A nanobody against a tetratricopeptide repeat protein from Helicobacter pylori

The surface covered by the nanobody was a mostly helical face of a Helicobacter pylori tetratricopeptide repeat protein, where tyrosines and aliphatic side chains lay among polar and charged groups beside a short loop. All structures and changes in binding described here came from computational prediction, and none was measured.

Target sequence: AKGVQKDLKKALANFKRGCHLKDGASCVSLGYMYEAGMNVRQNEEEALNLYKKGCSLKEGSGCYNVAVMYYTGKGAPKDLDKATSYYKKGCALGFSGSCKILEVVGKKSDNLQDDAQNDTQDDTQ

Starting nanobody: QVQLQESGGGLVQAGGSLRLSCAASGSIFHNSILTWYRQAPGKQREWVATMLPGGTGVYASSVEGRFTLSRDNAKNTVYLQMNSLKPEDTAVYYCNLDQNNVEYWGQGTQVTVSS

Here is the predicted structure of the unmutated complex.
């Protein structure tokens, strides 16, 4: 248990440093530590901000995690338009989970009362 | 690294129920996507249901209301409860795990629904 605690503290410091140095993967890892409360006080808003930073640094997993958080209303109010936009970004960056979500959501009937239904026309530009 | 094993298939009469299991040899991450597909002989693979991050299930129109996803994290297993089975549900059912940008597939389990 003491070794696990030491490893988590070292991981936290390393991810903070990496994210400060513009490593997108480090930002996403740090975001996950905040989302899960791993050796830090859980903070979903901070997790979302860190995932957004990872996404802006072209880390597809960051875009994916932002999309999931908007889709579920974690760290910010639920927003299906933003969720869809970030899923598209993650898919374009090669994160297969984002592409799979877009495929699955596209197969679901549009006659369900889904918050994303009215926003598909904005993507036709 | 992760191996998936489907189980719980079999022969059942129309109107009956089966519960399929997809057991992973390692941890299933919270942000992973687990999907059930099915394939009847001579047909293309068909999407059935997906468990999204956060545990929400999304279902194909043909199974919605009859099939339910659930998860046991301690056993690294996702379940597909299939109720009110119809002959058209007859297929080999496959689980698929998308985890950390890697896709894993099980070997499939046969479900046969007699009329």
């Amino acid at each position: 248990a003491k070794g696990v605690q030491k490893d988590l503290k070292k991981a936290l410091a390393n991810f903070k440093r990496g994210c400060h140095l513009k490593d997108g993967a480090s930002c996403v890892s740090l975001g996950y530590m905040y989302e899960a409360g791993m050796n830090v006080r859980q903070n979903e808003e901070e997790a979302l901000n860190l995932y957004k930073k990872g996404c802006s640094l072209k880390e597809g997993s960051g875009c994916y995690n932002v999309a999931v958080m908007y889709y579920t209303g974690k760290g910010a109010p639920k927003d299906l338009d933003k969720a869809t936009s970030y899923y598209k970004k993650g898919c374009a960056l090669g994160f297969s989970g984002s592409c799979k979500i877009l495929e699955v959501v596209g197969k679901k009937s549009d006659n369900l009362q889904d918050d994303a239904q009215n926003d598909t026309q904005d993507d036709t530009q | 690294q992760v191996q998936l094993q489907e189980s719980g298939g079999g022969l059942v009469q129309a109107g009956g129920s089966l519960r399929l299991s997809c057991a992973a040899s390692g941890s299933i991450f919270h942000n992973s996507i687990l999907t059930w597909y099915r394939q009847a002989p001579g047909k293309q693979r068909e999407w059935v249901a997906t468990m999204l991050p956060g545990g929400t299930g999304v279902y194909a129109s043909s199974v919605e209301g009859r099939f339910t996803l659930s998860r046991d994290n301690a056993k690294n297993t996702v379940y597909l409860q299939m109720n009110s089975l119809k002959p058209e549900d007859t297929a080999v059912y496959y689980c698929n795990l998308d985890q950390n940008n890697v896709e894993y597939w099980g070997q499939g389990t046969q479900v046969t629904v007699s009329s």

Residues are numbered sequentially along each chain, without an antibody numbering scheme. At the start, the binder's CDR1 met target Y64, N65, G97 and I101, while CDR2 lay against Y64, V68, Y71, I101, V104 and K108. CDR3 reached target G94, F95, S96 and K100, and the framework touched V104 and K108. Each variant was made from the best design so far, the incumbent, and compared with it.

P53I, in CDR2, was predicted to bind more weakly. The proline had rested against target Y64 and V68, and the isoleucine variant could not be placed reliably. Isoleucine is also nonpolar, but it lacks the compact ring that restrains the backbone, which may have mattered here.

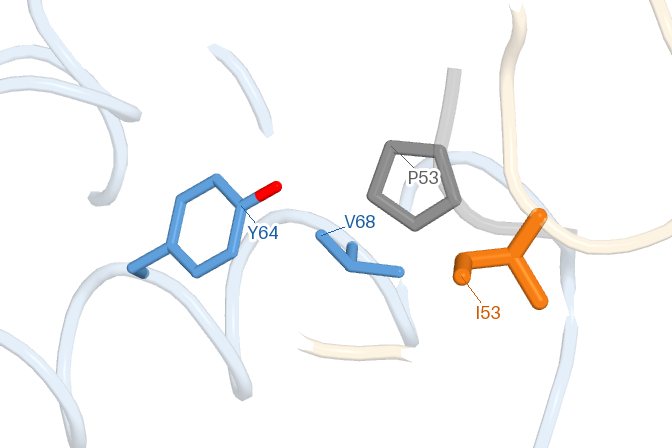
P53I overlaid on the earlier pose near target Y64 and V68, with the old side chain gray, the new one orange and target residues blue. The close-ups each come from a single predicted structure, whose polar contacts are dashed; some don't hold up in repeat predictions, and the text doesn't count them.

With D98M, in CDR3, the modelled interface improved. The aspartate had hydrogen-bonded to target S96, whereas methionine lay across S96, G97 and the stem of K100. A flexible nonpolar chain probably suited this patch better than a carboxylate, which is costly to strip of water. Although binder P53 lost touch with target Y64, this variant became the incumbent.

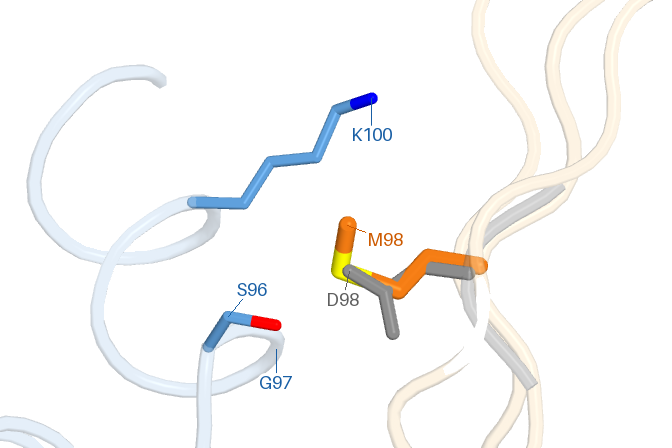
D98M with target S96, G97 and K100.

N96R, also in CDR3, made the modelled interface deteriorate sharply. The asparagine had formed a hydrogen bond with target K100, and no dependable pose emerged with arginine. A long cationic side chain would plausibly be unwelcome beside that lysine.

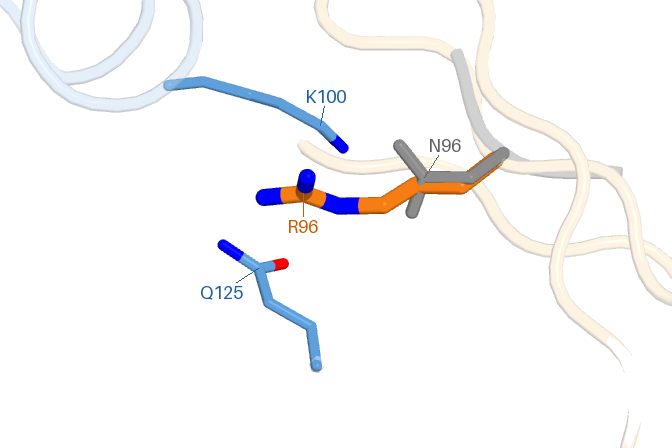
N96R overlaid on the earlier pose, with target K100 and Q125.

P53F was predicted to bind far more weakly. Proline's contact with target V68 gave way to an uncertain pose. As with isoleucine, extra nonpolar bulk seemed a poor substitute for the small ring.

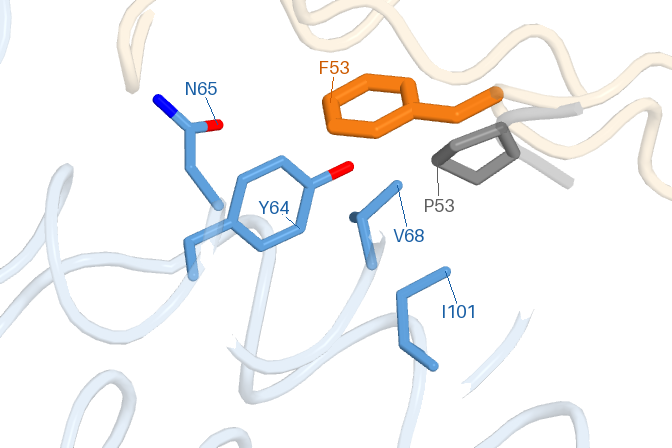
P53F overlaid on the earlier pose, with target Y64, N65, V68 and I101.

N96Y brought a large deterioration in the modelled interface. The binder, whose asparagine had bonded to target K100, no longer docked convincingly. Tyrosine can hydrogen-bond too, but its hydroxyl sits much farther from the backbone, on a ring that may not have fitted.

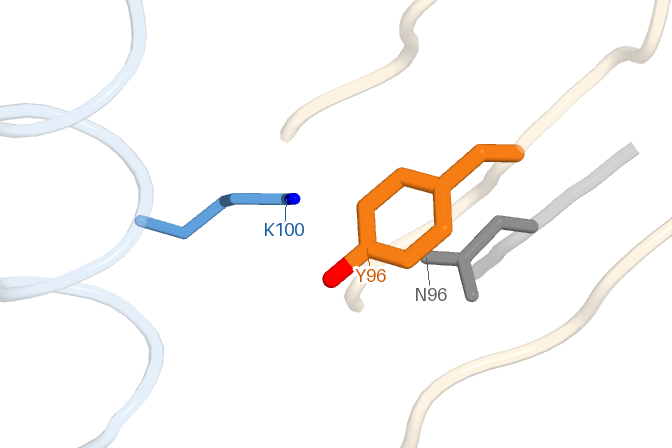
N96Y with target K100.

The N96L variant was expected to bind more weakly. Leucine is near asparagine in size but cannot accept a hydrogen bond from target K100, and it made no lasting target contact. Binder I33 and E103 also lost their contacts with K100, as did binder T50 with target V104. Together, these substitutions suggested that a small polar residue best suited the surroundings of the lysine.

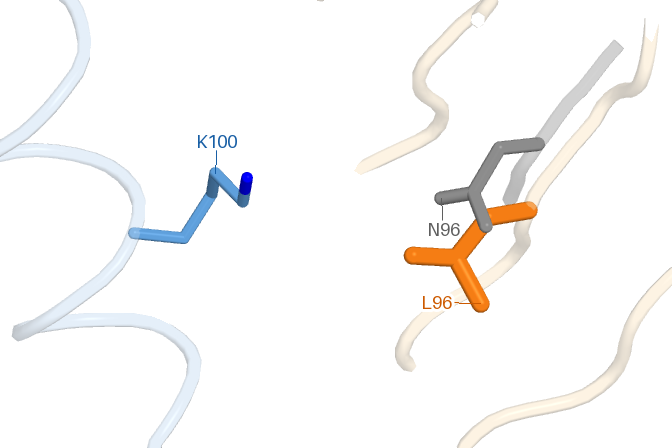
N96L with target K100.

For L52Y, in CDR2, predicted binding was much weaker. Leucine had leaned on target Y71, and the tyrosine variant had no trustworthy pose. The space was perhaps too confined for a rigid aromatic ring.

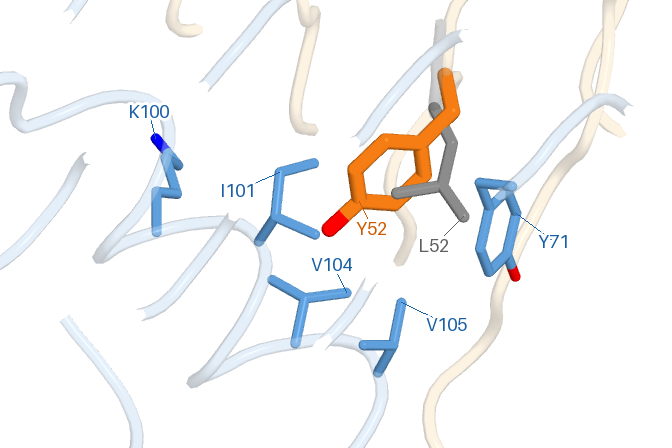
L52Y overlaid on the earlier pose, with target Y71, K100, I101, V104 and V105.

N31L, in CDR1, caused the modelled interface to deteriorate greatly. The asparagine had packed against target Y64, made a backbone hydrogen bond with it, and hydrogen-bonded to target N65. Leucine left the pose unresolved, possibly because it offered similar bulk without the amide.

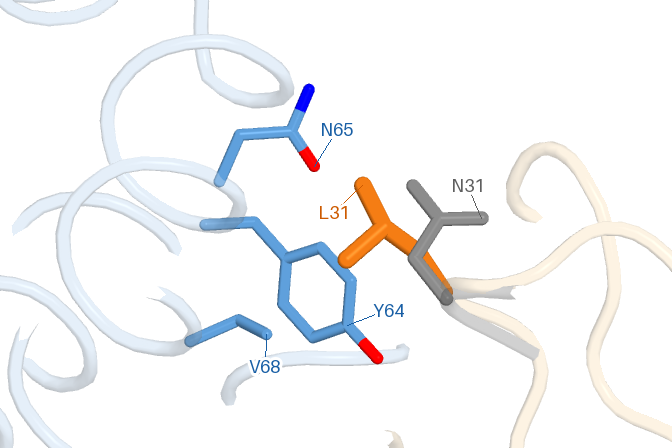
N31L overlaid on the earlier pose, with target Y64, N65 and V68.

N31I was predicted to bind far more weakly as well. Again no credible pose replaced the contacts with target Y64 and N65, consistent with a need for side-chain hydrogen bonding here.

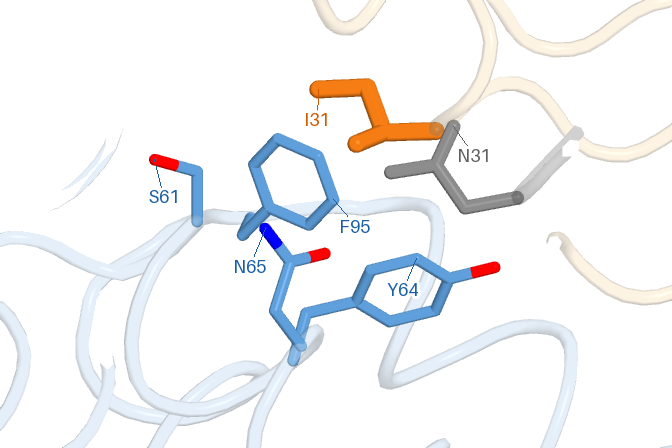
N31I with target S61, Y64, N65 and F95.

L52I was predicted to bind more tightly. In the incumbent, leucine had packed against target Y71; isoleucine kept that contact and also reached target I101. Branching closer to the backbone apparently matched this hydrophobic patch better, with no added volume. The edit was carried forward alongside D98M.

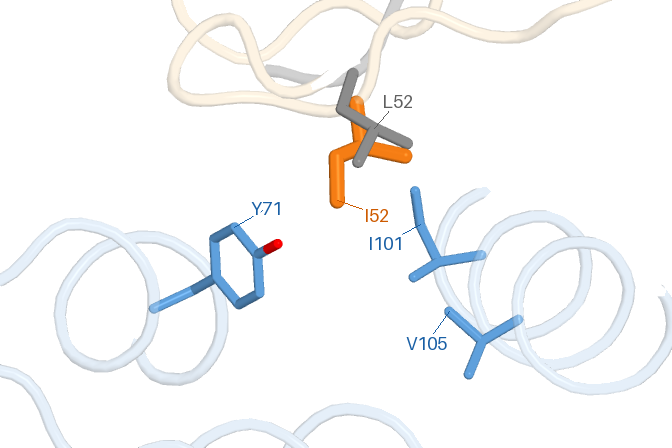
L52I with target Y71, I101 and V105.

With G54D, in CDR2, the modelled interface deteriorated. Glycine had only grazed target T72, while aspartate pressed against both Y71 and T72. The added contact may have been outweighed by partial burial of a charge or the loss of glycine's backbone freedom.

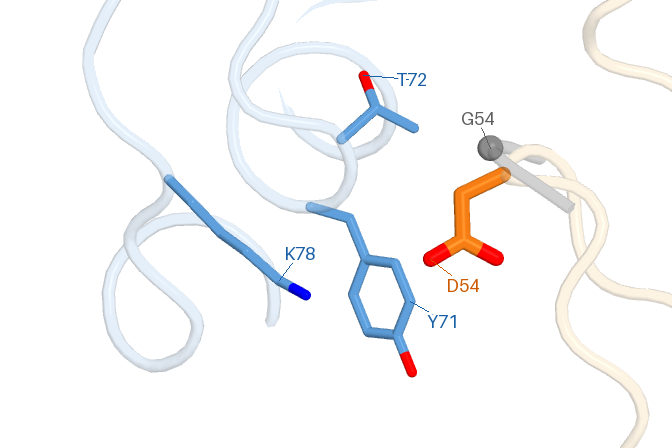
G54D with target Y71, T72 and K78.

M98F led to weaker predicted binding. The incumbent's methionine lay along target K100, whereas phenylalanine settled on F95, S96 and G97, and binder N101 lost its hydrogen bond to the backbone of target S96. The ring seemed to trade the lysine for the adjacent loop and to disturb its neighbor in doing so. Methionine stayed.

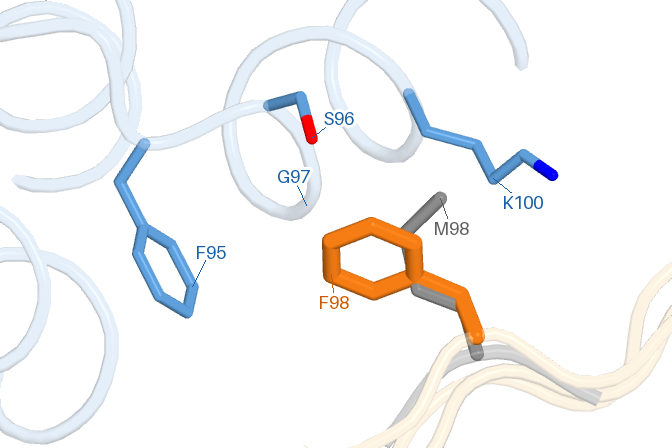
M98F with target F95, S96, G97 and K100.

Under P53D the modelled interface deteriorated severely. Where proline had touched target V68, aspartate formed a salt bridge with target K74 but came near the like charge of target E35, and the binder shifted. Binder I52, T56 and V58 found new contacts with target V68, T72 and Y71, respectively. However, binder N31 lost its hydrogen bonds to target Y64 and N65, and binder I33 left target K100. With every replacement tried, proline appeared important for holding the original arrangement.

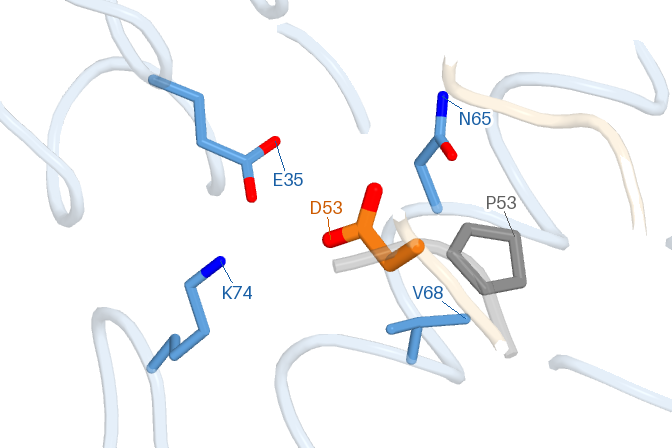
P53D with target E35, N65, V68 and K74, the earlier binder superimposed on the variant's pose.

E103L, in CDR3, was expected to bind much more weakly. Glutamate had formed a salt bridge with target K100, and without it the model found no reliable placement. Removing a countercharge from beside the lysine was a likely cause.

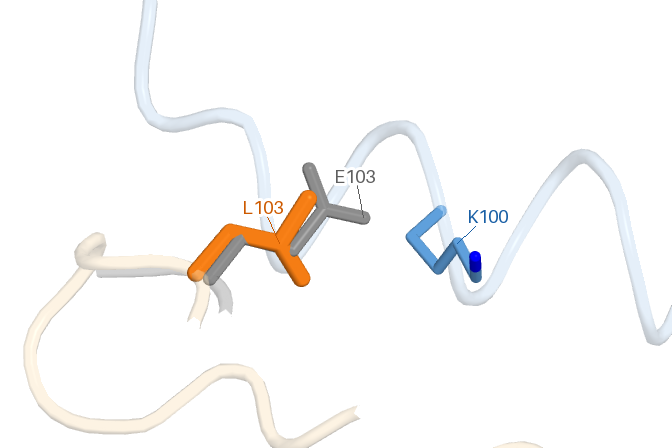
E103L with target K100.

S32P, in CDR1, improved the modelled interface. Serine had made no persistent target contact, and proline merely brushed target Y64. Elsewhere, binder M98 regained contact with target S96 and binder N101 bonded to the backbone of target G94, while binder V58 left target V104. Direct contact explained little, but proline may have stiffened the loop between binder N31 and I33 in a useful shape. This variant became the incumbent.

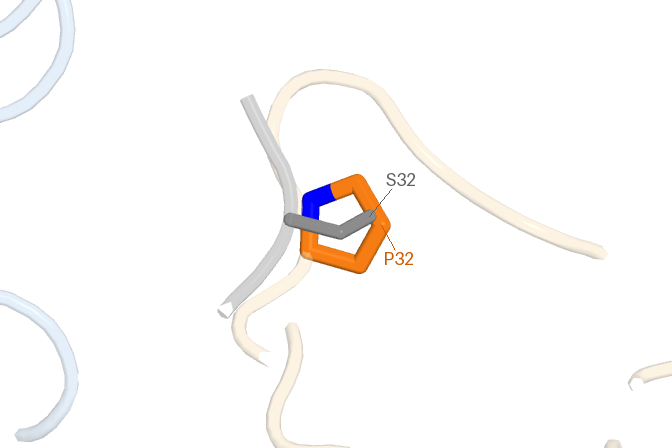
S32P, with no target residue near enough to be drawn.

N100F, in CDR3, was predicted to bind more weakly. Asparagine had only skimmed target F95, and phenylalanine packed against it. A hydrogen bond between binder N96 and target K100 reappeared, but binder I33 lost contact with K100 and binder M98 with target S96. The aromatic pairing may have come at the expense of packing nearby.

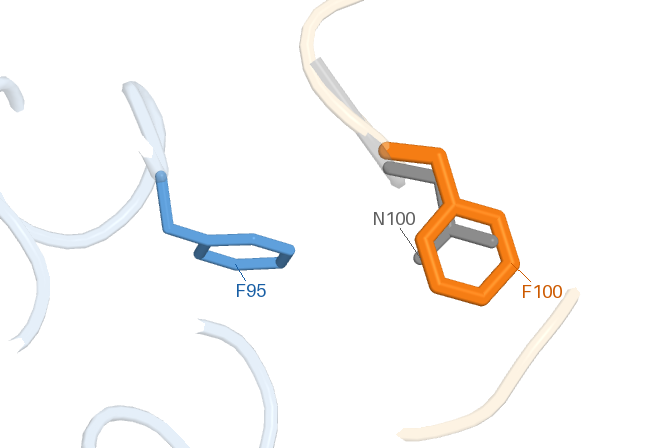
N100F with target F95.

N31I, now made on the incumbent containing I52 and P32, again gave far weaker predicted binding. This time a pose was available: isoleucine preserved the backbone hydrogen bond to target Y64 and the packing on Y64 and V68, and binder V58 regained target V104. Only the hydrogen bond to target N65 was lost, strengthening the inference that the amide was what mattered.

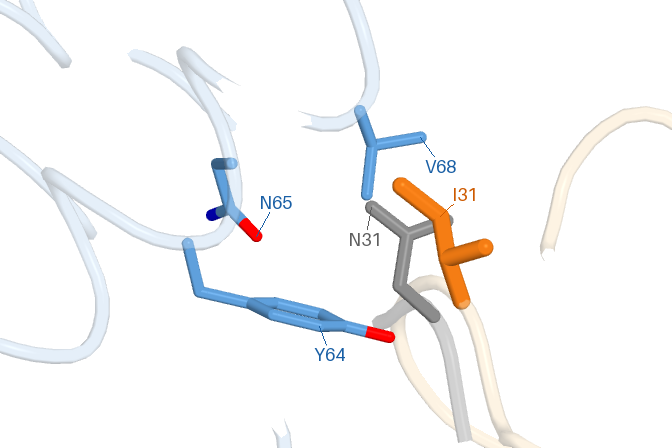
N31I with target Y64, N65 and V68.

The best design overall carried S32P/L52I/D98M. It was predicted to bind far more tightly than the starting nanobody, and its interface was modelled with confidence.

Final nanobody: QVQLQESGGGLVQAGGSLRLSCAASGSIFHNPILTWYRQAPGKQREWVATMIPGGTGVYASSVEGRFTLSRDNAKNTVYLQMNSLKPEDTAVYYCNLMQNNVEYWGQGTQVTVSS

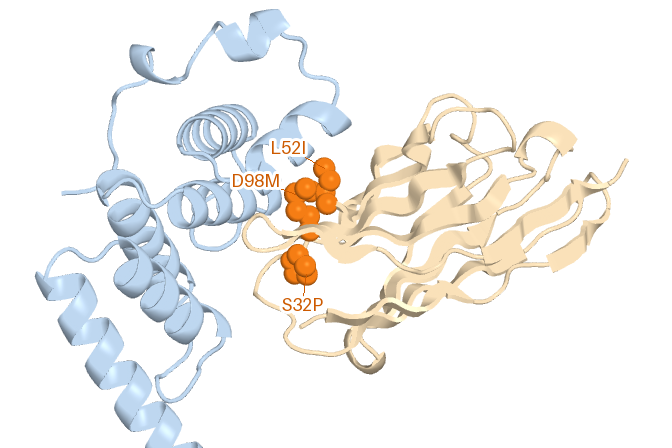
The final complex, with the target pale blue, the binder pale orange and the side chains that differ from the start as orange spheres.

On this target, the predictions favored polar anchors around a closely fitted nonpolar center. Binder position 31 called for asparagine facing target Y64 and N65, and the proline beside it at 32 was preferred to serine. The hydrophobic stretch favored isoleucine at binder 52 against target Y71 and I101, proline at 53 against V68, and glycine over aspartate at 54. Around target K100, the preference was for flexible methionine at binder 98, small polar asparagine at 96 and acidic glutamate at 103, although the last two made no steady contact in the final model.

Other binder residues supported the final interface but were never varied: H30 met target Y32 and E35, I33 lay among Y64, G97, K100 and I101, T35 and Y37 met K100, W47 and T50 covered V104, and N101 engaged G94 through S96. The predictions argued against aromatic rings at binder 52, 53, 96, 98 and 100, against new charges at 53, 54 and 96, and against exchanging the polar groups at 31, 96 and 103 for hydrocarbon.